Nanobody design against a DUF4911 domain-containing protein

The target was a DUF4911 domain-containing protein from Thermodesulfobacterium.

Target sequence: MRSGYFLVKVNPSQIAFFKFILEGYDHLSSLTILDPKSGLTKIYFYPKNLIFVNDLLEYLKEKLEIEILETSVSFN

Starting nanobody, numbered sequentially like the target: QVQLQESGGGLVQPGGSLRLSCAASGSILDIFPMGWYRQPPGKQREWVATIFLNGRIFYADSVKGRFAISRDNAKNTVYLQMNDLKPEDTAVYYCNALDEDGISWGQGTQVTVSS

Structure prediction before any mutation:
Amino acid sequence: MRSGYFLVKVNPSQIAFFKFILEGYDHLSSLTILDPKSGLTKIYFYPKNLIFVNDLLEYLKEKLEIEILETSVSFN
Amino acid sequence: QVQLQESGGGLVQPGGSLRLSCAASGSILDIFPMGWYRQPPGKQREWVATIFLNGRIFYADSVKGRFAISRDNAKNTVYLQMNDLKPEDTAVYYCNALDEDGISWGQGTQVTVSS
């Protein structure tokens, strides 16, 4: 299905806002909250959407207190 | 929160062209990415195209080669040039923008492709 992900830490107070933004781009990715207390989230995407999702996260990183902890992509 | 206004919709025959405009209430240098979505009759809203501040552009597979997104920073406007229009392109077209307050949507403009 989706075989790429970013592991992202977001300030816990901003998780709802972050989730709301990502839901506006649900055609490209989906977000799972792993630990709401620490702000740990995982963002899944199809490999063809890597560049778009990366550009979106880099924009948000500049505007919000988020940190990209891990990137994993399986190419066919 | 930025305010967005779409324009340029209308009735067009298959194979025709339209250019949609999305005017922002402030500088678009602060409101990227911007994109176009559409809601066909009786269907969920679907993504069409997005332009990022760095100039990178993405299209849905269904419109690649027919639609072109562009921007005019001086006019705080993003455009969607739609060529070779087909009946399945019939929808209300919305623009959106992402800023620090979240995602803002326009009111939409109707595009109808019919003979």

All structures and effects described here were computed, not measured in an experiment.

Candidate 1 changed the nanobody's phenylalanine 52 and phenylalanine 58, both in CDR2, to leucine. The first had rested against target Phe52, Asp55 and Leu56, the second against target Ile51 and Phe52. Predicted affinity fell, and the starting design remained the current lead. No reliable binding arrangement emerged. Leucine is hydrophobic too, but giving up both flat rings may have left this helical surface poorly covered.

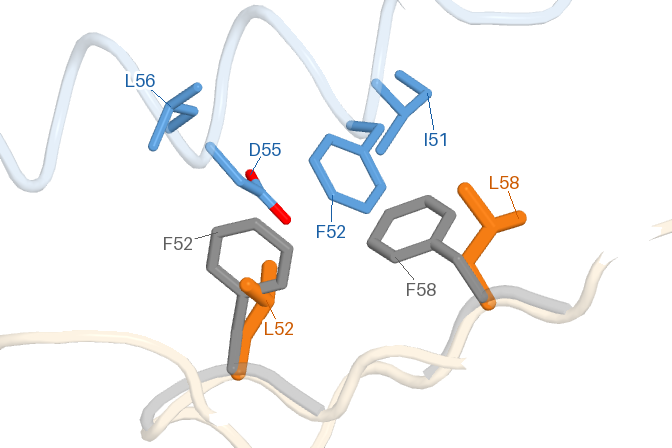
Phenylalanines 52 and 58 to leucine, overlaid on the starting pose near target Ile51, Phe52, Asp55 and Leu56, with old side chains gray, new ones orange and target residues blue. Throughout, dashed lines are the polar contacts of just the one model drawn; some don't hold up in repeat predictions, and the text doesn't count them.

Candidate 2 replaced glycine 102 with isoleucine and isoleucine 103 with arginine in CDR3. Gly102 had grazed target Phe17, and Ile103 had lain against target Tyr25. Computed binding went down, and both replacements were dropped. The pose was uncertain; a stiffer loop or a charge in a nonpolar contact could have been responsible.

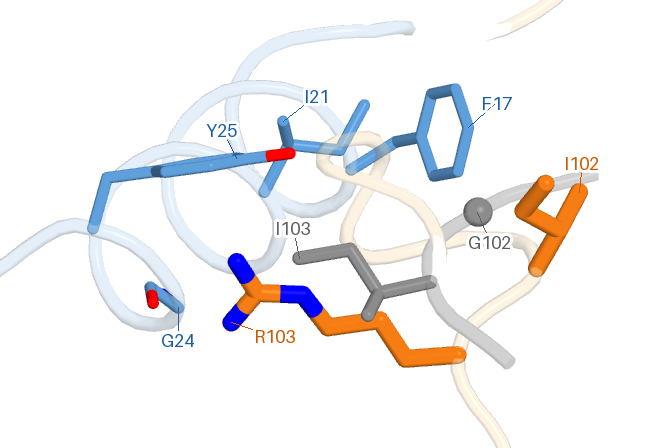
Glycine 102 to isoleucine and isoleucine 103 to arginine, overlaid near target Phe17, Ile21, Gly24 and Tyr25.

Candidate 3 took threonine 50 to valine, phenylalanine 52 to methionine and isoleucine 103 to methionine. Thr50 in CDR2 had touched target Phe52, the nanobody's Phe52 had covered target Phe52, Asp55 and Leu56, and Ile103 had met target Tyr25. The modelled interface improved, making this the current lead. Val50 reached both Tyr25 and Phe52 of the target, Met52 kept target Asp55 and Leu56, and Met103 added target Ile21. Framework residues Tyr37 and Trp47 shifted from target His27 to target Gly24 and Tyr25, respectively, while the nanobody's Leu53 gained target Tyr59. Exchanging a hydroxyl for a methyl and adding flexible methionines plausibly gave a closer nonpolar fit, though the three contributions could not be separated.

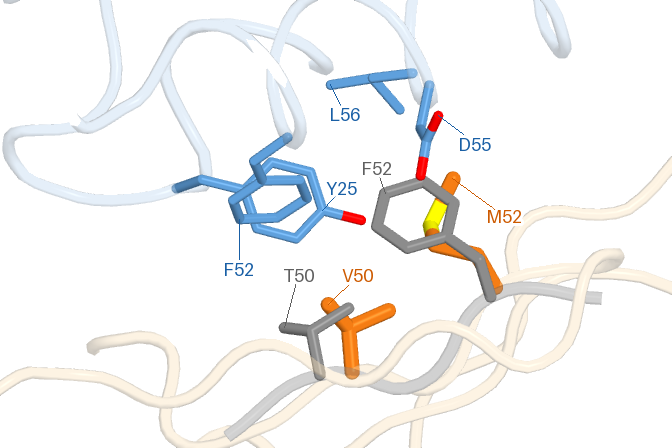
Threonine 50 to valine and phenylalanine 52 to methionine beside target Tyr25, Phe52, Asp55 and Leu56.

Candidate 4 changed leucine 53 to isoleucine and leucine 98 to lysine. Both leucines had leaned on target Tyr59. Leu98, in CDR3, had also touched target Ile21 and hydrogen-bonded to Tyr59 through its backbone. Predicted affinity fell sharply, and the lead stood. The complex could not be modelled with confidence, perhaps because lysine brought a charge into a hydrophobic site.

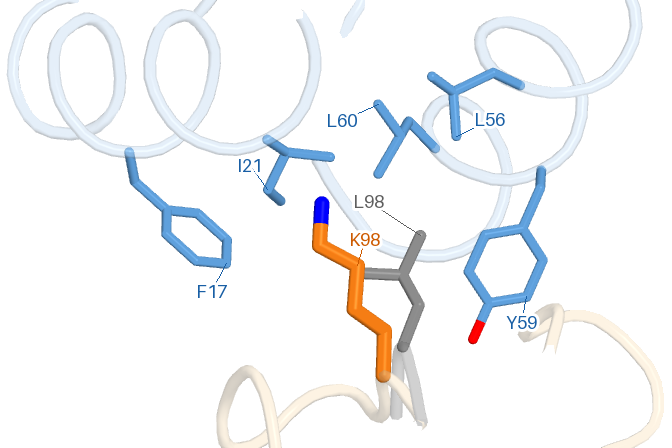
Leucine 98 to lysine, overlaid near target Phe17, Ile21, Leu56, Tyr59 and Leu60.

Candidate 5 combined proline 33 to isoleucine, in CDR1, with leucine 98 to tyrosine. Both original residues had pressed against target Tyr59, and Leu98 against target Ile21 too. The pair was predicted to destabilize the complex severely and was discarded. No dependable pose was found. Tyrosine may have been too bulky, or the loop may have needed proline's rigidity.

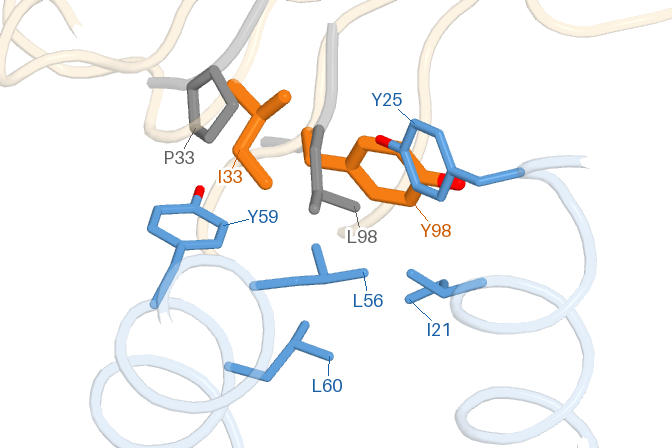
Proline 33 to isoleucine and leucine 98 to tyrosine, overlaid near target Ile21, Tyr25, Leu56, Tyr59 and Leu60.

Candidate 6 changed phenylalanine 58 to tyrosine and aspartate 101 to asparagine. Phe58 had covered target Ile51 and Phe52, whereas Asp101 in CDR3 had no consistent partner. Computed binding went up, and both replacements entered the current lead. Tyr58 preserved the ring's contacts and added a hydrogen bond to target Asp55, while Asn101 only brushed target Phe17. The new hydroxyl was the likelier explanation, although removing a negative charge may also have helped.

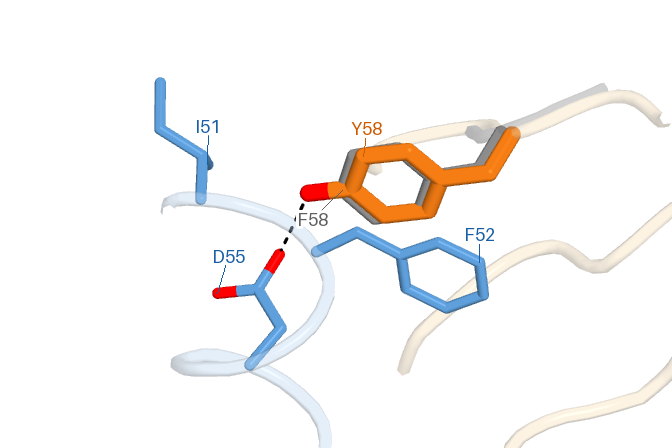
Phenylalanine 58 to tyrosine beside target Ile51, Phe52 and Asp55.

Candidate 7 replaced valine 50 with aspartate and methionine 52 with isoleucine. Val50 had sat against target Tyr25 and Phe52, and Met52 against target Asp55 and Leu56. The modelled interface deteriorated greatly, so neither was kept. The binding mode was unresolved. Burying a carboxylate between aromatic rings would probably be costly, and branched isoleucine may have fitted less well than methionine.

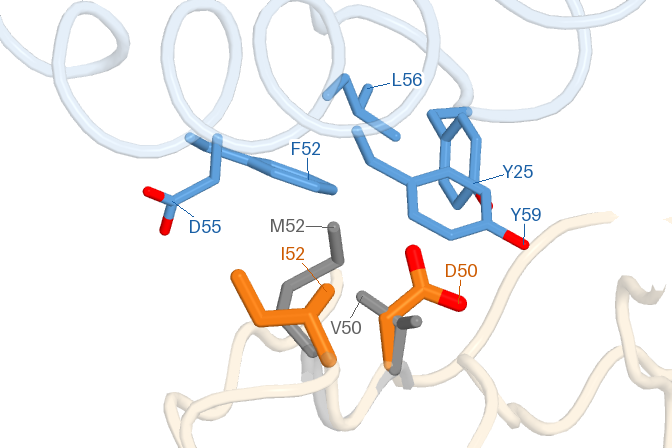
Valine 50 to aspartate and methionine 52 to isoleucine, overlaid near target Tyr25, Phe52, Asp55, Leu56 and Tyr59.

Candidate 8 altered CDR1, taking aspartate 30 to glutamine and phenylalanine 32 to tyrosine. Asp30 had made no lasting contact, and Phe32 by then only skimmed target Tyr59. Predicted affinity rose, and this became the current lead. Gln30 stayed clear of the target and Tyr32 made the same light contact, so the contacts did not explain the gain.

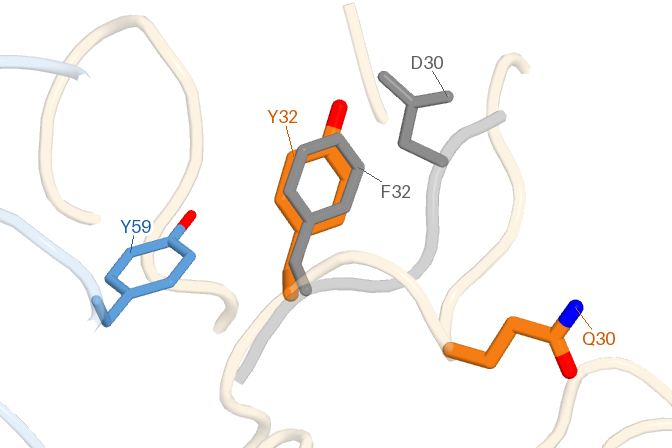
Aspartate 30 to glutamine and phenylalanine 32 to tyrosine, with target Tyr59.

Candidate 9 paired tyrosine 58 to leucine with leucine 98 to tyrosine. Tyr58 had engaged target Ile51, Phe52 and Asp55, and Leu98 target Ile21 and Tyr59. Computed binding dropped steeply, leaving the lead unchanged. No trustworthy pose resulted. Leucine could supply neither the ring nor the hydroxyl at 58, and tyrosine may again have crowded position 98.

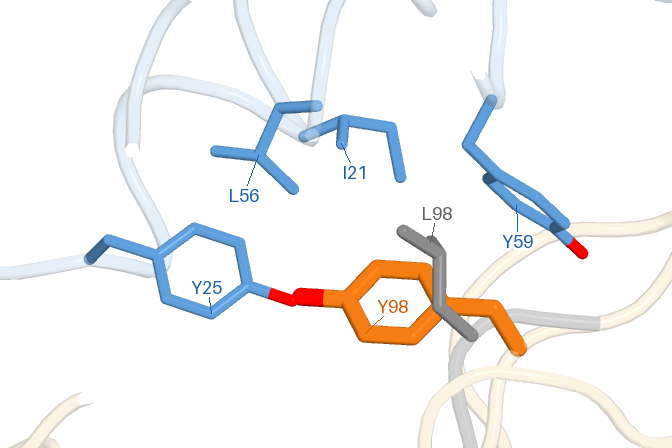
Leucine 98 to tyrosine, overlaid near target Ile21, Tyr25, Leu56 and Tyr59.

Candidate 10 changed asparagine 54 to tyrosine, arginine 56 to lysine and leucine 98 to glutamine. In CDR2, Asn54 had hydrogen-bonded to target Asp55, and Arg56 had formed a salt bridge with it while touching target Ile51. Leu98 had contacted target Ile21 and Tyr59. Predicted affinity fell a long way, and all three were rejected. The placement was uncertain, possibly because two partners of target Asp55 changed just as a hydrophobic anchor turned polar.

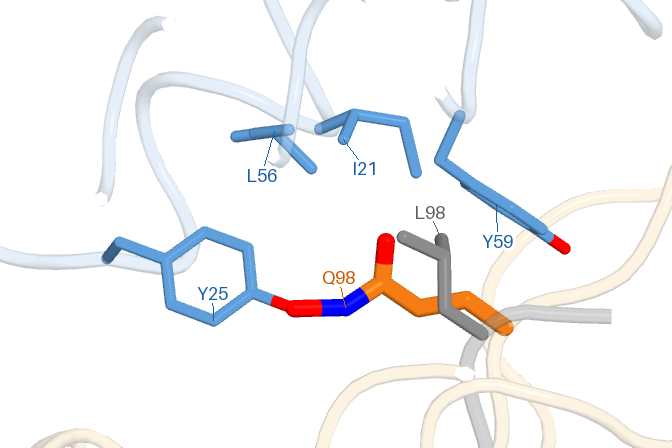
Leucine 98 to glutamine near target Ile21, Tyr25, Leu56 and Tyr59.

Candidate 11 took leucine 53 to aspartate and arginine 56 to lysine. Leu53 had rested on target Tyr59, and Arg56 had held target Ile51 and Asp55. These replacements were predicted to destabilize the complex strongly and were not retained. Neither new residue kept a steady contact. Met52 and Asn54 also let go of target Asp55, and Trp47 lost a backbone hydrogen bond to target Asp26. The added carboxylate may have been repelled by target Asp55, and lysine, despite its charge, may have been a poor substitute for arginine's broad guanidinium group.

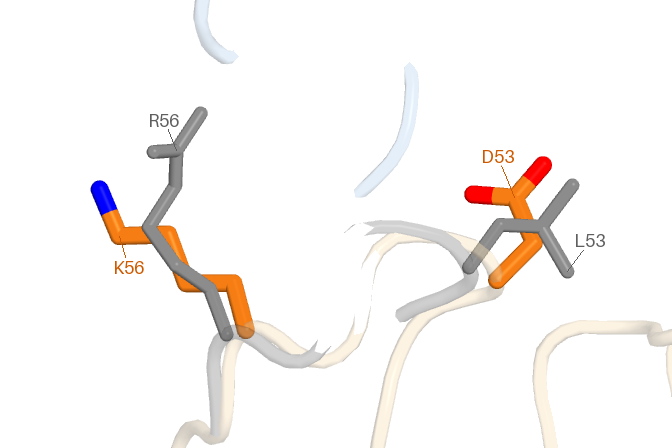
Leucine 53 to aspartate and arginine 56 to lysine, with the earlier binder laid onto the new pose and no target residue near enough to draw.

Candidate 12 replaced valine 50 with arginine and glutamate 100 with glutamine. Val50 had touched target Tyr25 and Phe52, while Glu100 in CDR3 lightly met target Phe17 and Lys63. The modelled interface deteriorated badly, and the lead held. No convincing pose appeared. Arginine was probably too long and polar for position 50, and glutamine gave up a possible attraction to target Lys63.

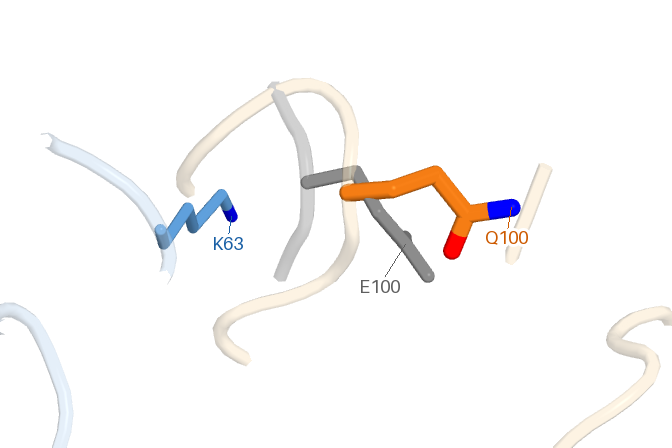
Glutamate 100 to glutamine, overlaid near target Lys63.

Candidate 13 returned tyrosine 58 to phenylalanine and methionine 103 to isoleucine. Tyr58 had covered target Ile51 and Phe52 and bonded to target Asp55; Met103 then lay against target Gly24 and Tyr25. Computed binding went far down, so the reversals were dropped. Phe58 kept the packing but lost the hydrogen bond, and Ile103 moved to target Phe20 and Ile21. Like candidate 6, this suggested that the hydroxyl mattered, without isolating its effect.

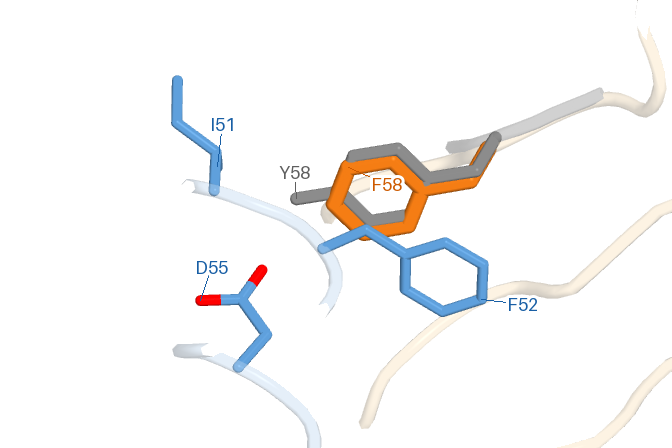
Tyrosine 58 to phenylalanine beside target Ile51, Phe52 and Asp55.

Candidate 14 changed leucine 53 to glycine, tyrosine 58 to asparagine and leucine 98 to tyrosine. The leucines had shared target Tyr59, and Tyr58 had spanned target Ile51, Phe52 and Asp55. Predicted affinity fell heavily, and nothing was carried forward. The pose was indeterminate. Removing nonpolar surface at two positions and adding bulk at a third offered several possible causes.

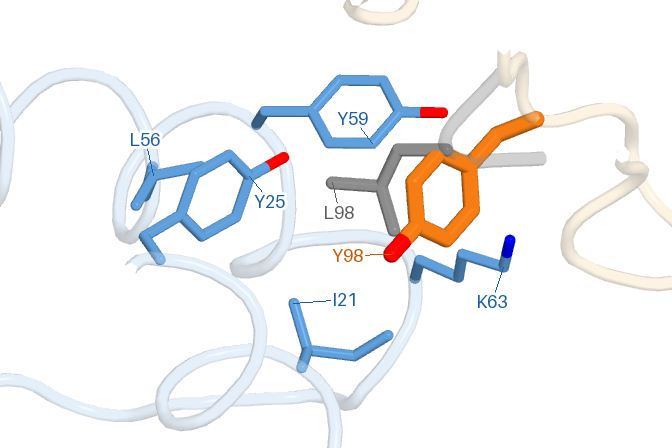
Leucine 98 to tyrosine, overlaid near target Ile21, Tyr25, Leu56, Tyr59 and Lys63.

Candidate 15 took valine 50 to tryptophan and tyrosine 58 to valine. Both had contacted target Phe52, with Val50 also reaching target Tyr25 and Tyr58 reaching target Ile51 and Asp55. A large deterioration of the modelled interface ruled the pair out. No reliable arrangement was obtained. Tryptophan may have overfilled a small space, while valine was probably too short to stand in for tyrosine.

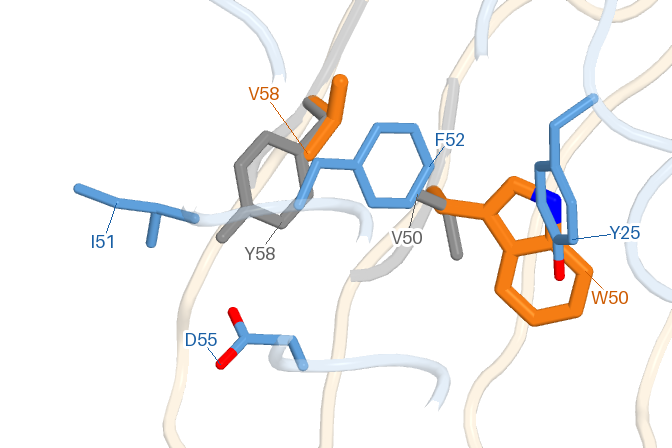
Valine 50 to tryptophan and tyrosine 58 to valine, overlaid near target Tyr25, Ile51, Phe52 and Asp55.

Candidate 16 replaced isoleucine 57 with threonine and asparagine 101 with methionine. Ile57 in CDR2 had no regular target contact, and Asn101 had grazed target Phe17. The pair was predicted to stabilize the complex and gave the new current lead. Thr57 remained out of contact and Met101 still only brushed target Phe17, leaving no evident reason for the improvement.

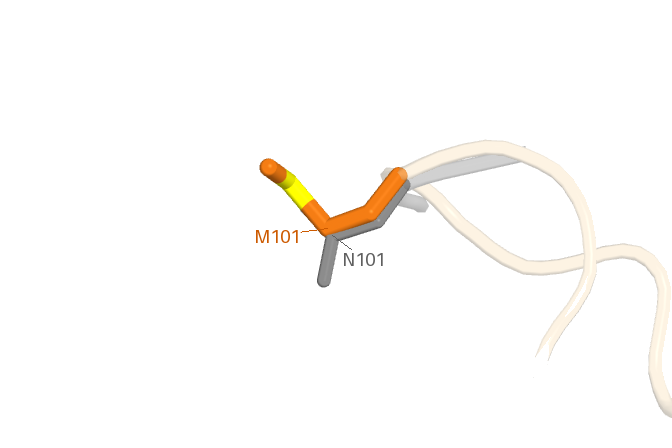
Asparagine 101 to methionine, with no target residue near enough to draw.

Candidate 17 changed proline 33 to valine and methionine 101 to tyrosine. Pro33 had sat against target Tyr59, and Met101 had skimmed target Phe17. Computed binding went down sharply, and the lead was kept. Val33 made only faint contact with target Tyr25, Leu56 and Tyr59, and Tyr101 with target Lys63. Tyr32 gained packing on target Tyr59, and Met52 on target Phe52. However, Leu98 lost both its packing and its backbone bond to target Tyr59, and Trp47 its bond to target Asp26, suggesting that the nanobody had shifted from its anchors.

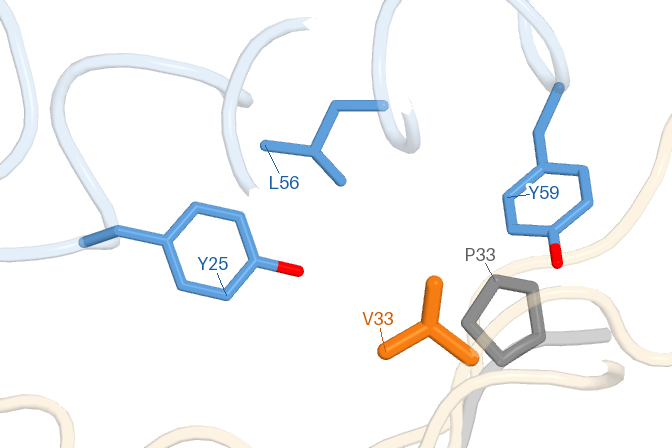
Proline 33 to valine beside target Tyr25, Leu56 and Tyr59.

Candidate 18 combined arginine 56 to aspartate with aspartate 99 to histidine. Arg56 had touched target Ile51 and paired with target Asp55, while Asp99 in CDR3 lightly met target Phe17 and Tyr59. Predicted affinity fell steeply, and both were discarded. The pose was not well defined. Reversing the charge at 56 probably turned a salt bridge into repulsion.

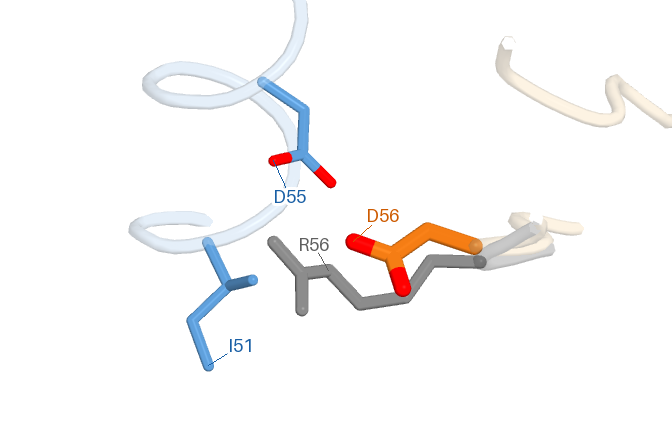
Arginine 56 to aspartate, overlaid near target Ile51 and Asp55.

Candidate 19 changed proline 33 to glutamate and glutamate 100 to tryptophan. Pro33 had rested on target Tyr59, and Glu100 by then formed a salt bridge with target Lys63. The modelled interface deteriorated greatly, and neither replacement was adopted. No secure pose was found. Tryptophan could not keep the salt bridge, and glutamate likely suited the aromatic contact poorly.

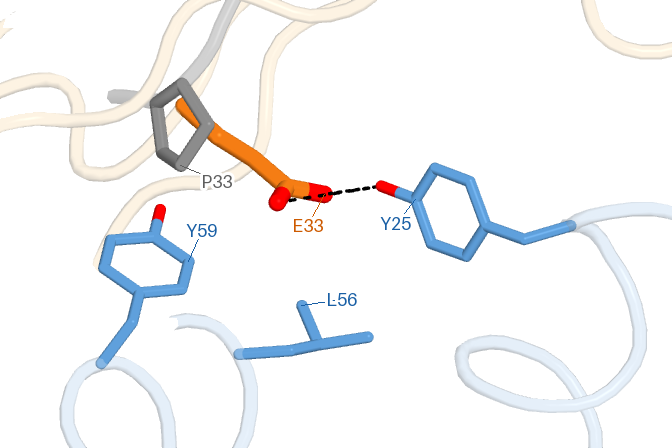
Proline 33 to glutamate beside target Tyr25, Leu56 and Tyr59.

The best design was candidate 16, with a confidently modelled interface and predicted binding far above that of the start. It carried the new residues Gln30, Tyr32, Val50, Met52, Thr57, Tyr58, Met101 and Met103.

Final sequence: QVQLQESGGGLVQPGGSLRLSCAASGSILQIYPMGWYRQPPGKQREWVAVIMLNGRTYYADSVKGRFAISRDNAKNTVYLQMNDLKPEDTAVYYCNALDEMGMSWGQGTQVTVSS

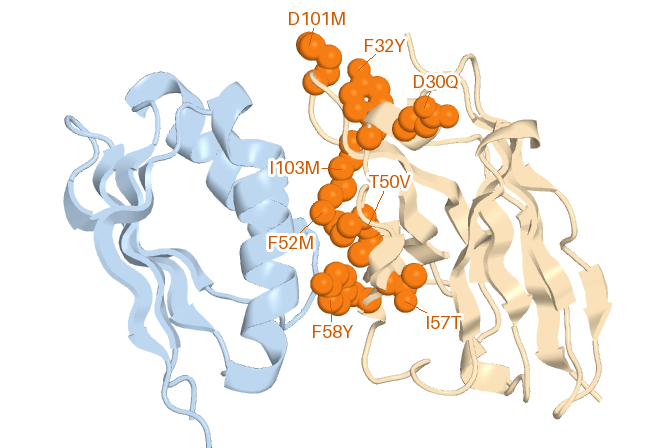
The final complex, with the target pale blue, the nanobody pale orange and side chains differing from the start as orange spheres.

The predictions favored a nanobody that covered the target's hydrophobic surface with well-fitting side chains. That meant small, uncharged Val50 and framework Trp47 against target Tyr25 and Phe52, flexible Met52 against target Leu56, and Met103 against target Tyr25. Target Tyr59 was best served by Pro33, Leu53 and Leu98, the last also reaching target Ile21.

Polar partners completed the modelled interface. Target Asp55 took hydrogen bonds from Asn54 and Tyr58 and a salt bridge from Arg56, with the Tyr58 ring also covering target Ile51 and Phe52. Acidic Asp61 and Glu100 paired with target Lys48 and Lys63, and Tyr37 and Trp47 hydrogen-bonded to target Gly24 and Asp26.

The predictions disfavored charge or bulk at 50, polar or larger residues at 98, acidic residues at 53 or 56, and the loss of Pro33, Arg56 or the ring at 58. Because replacements always came in groups, these preferences remained inferences. Nanobody positions 30, 32, 57 and 101 made little contact and appeared to leave the most room for variation.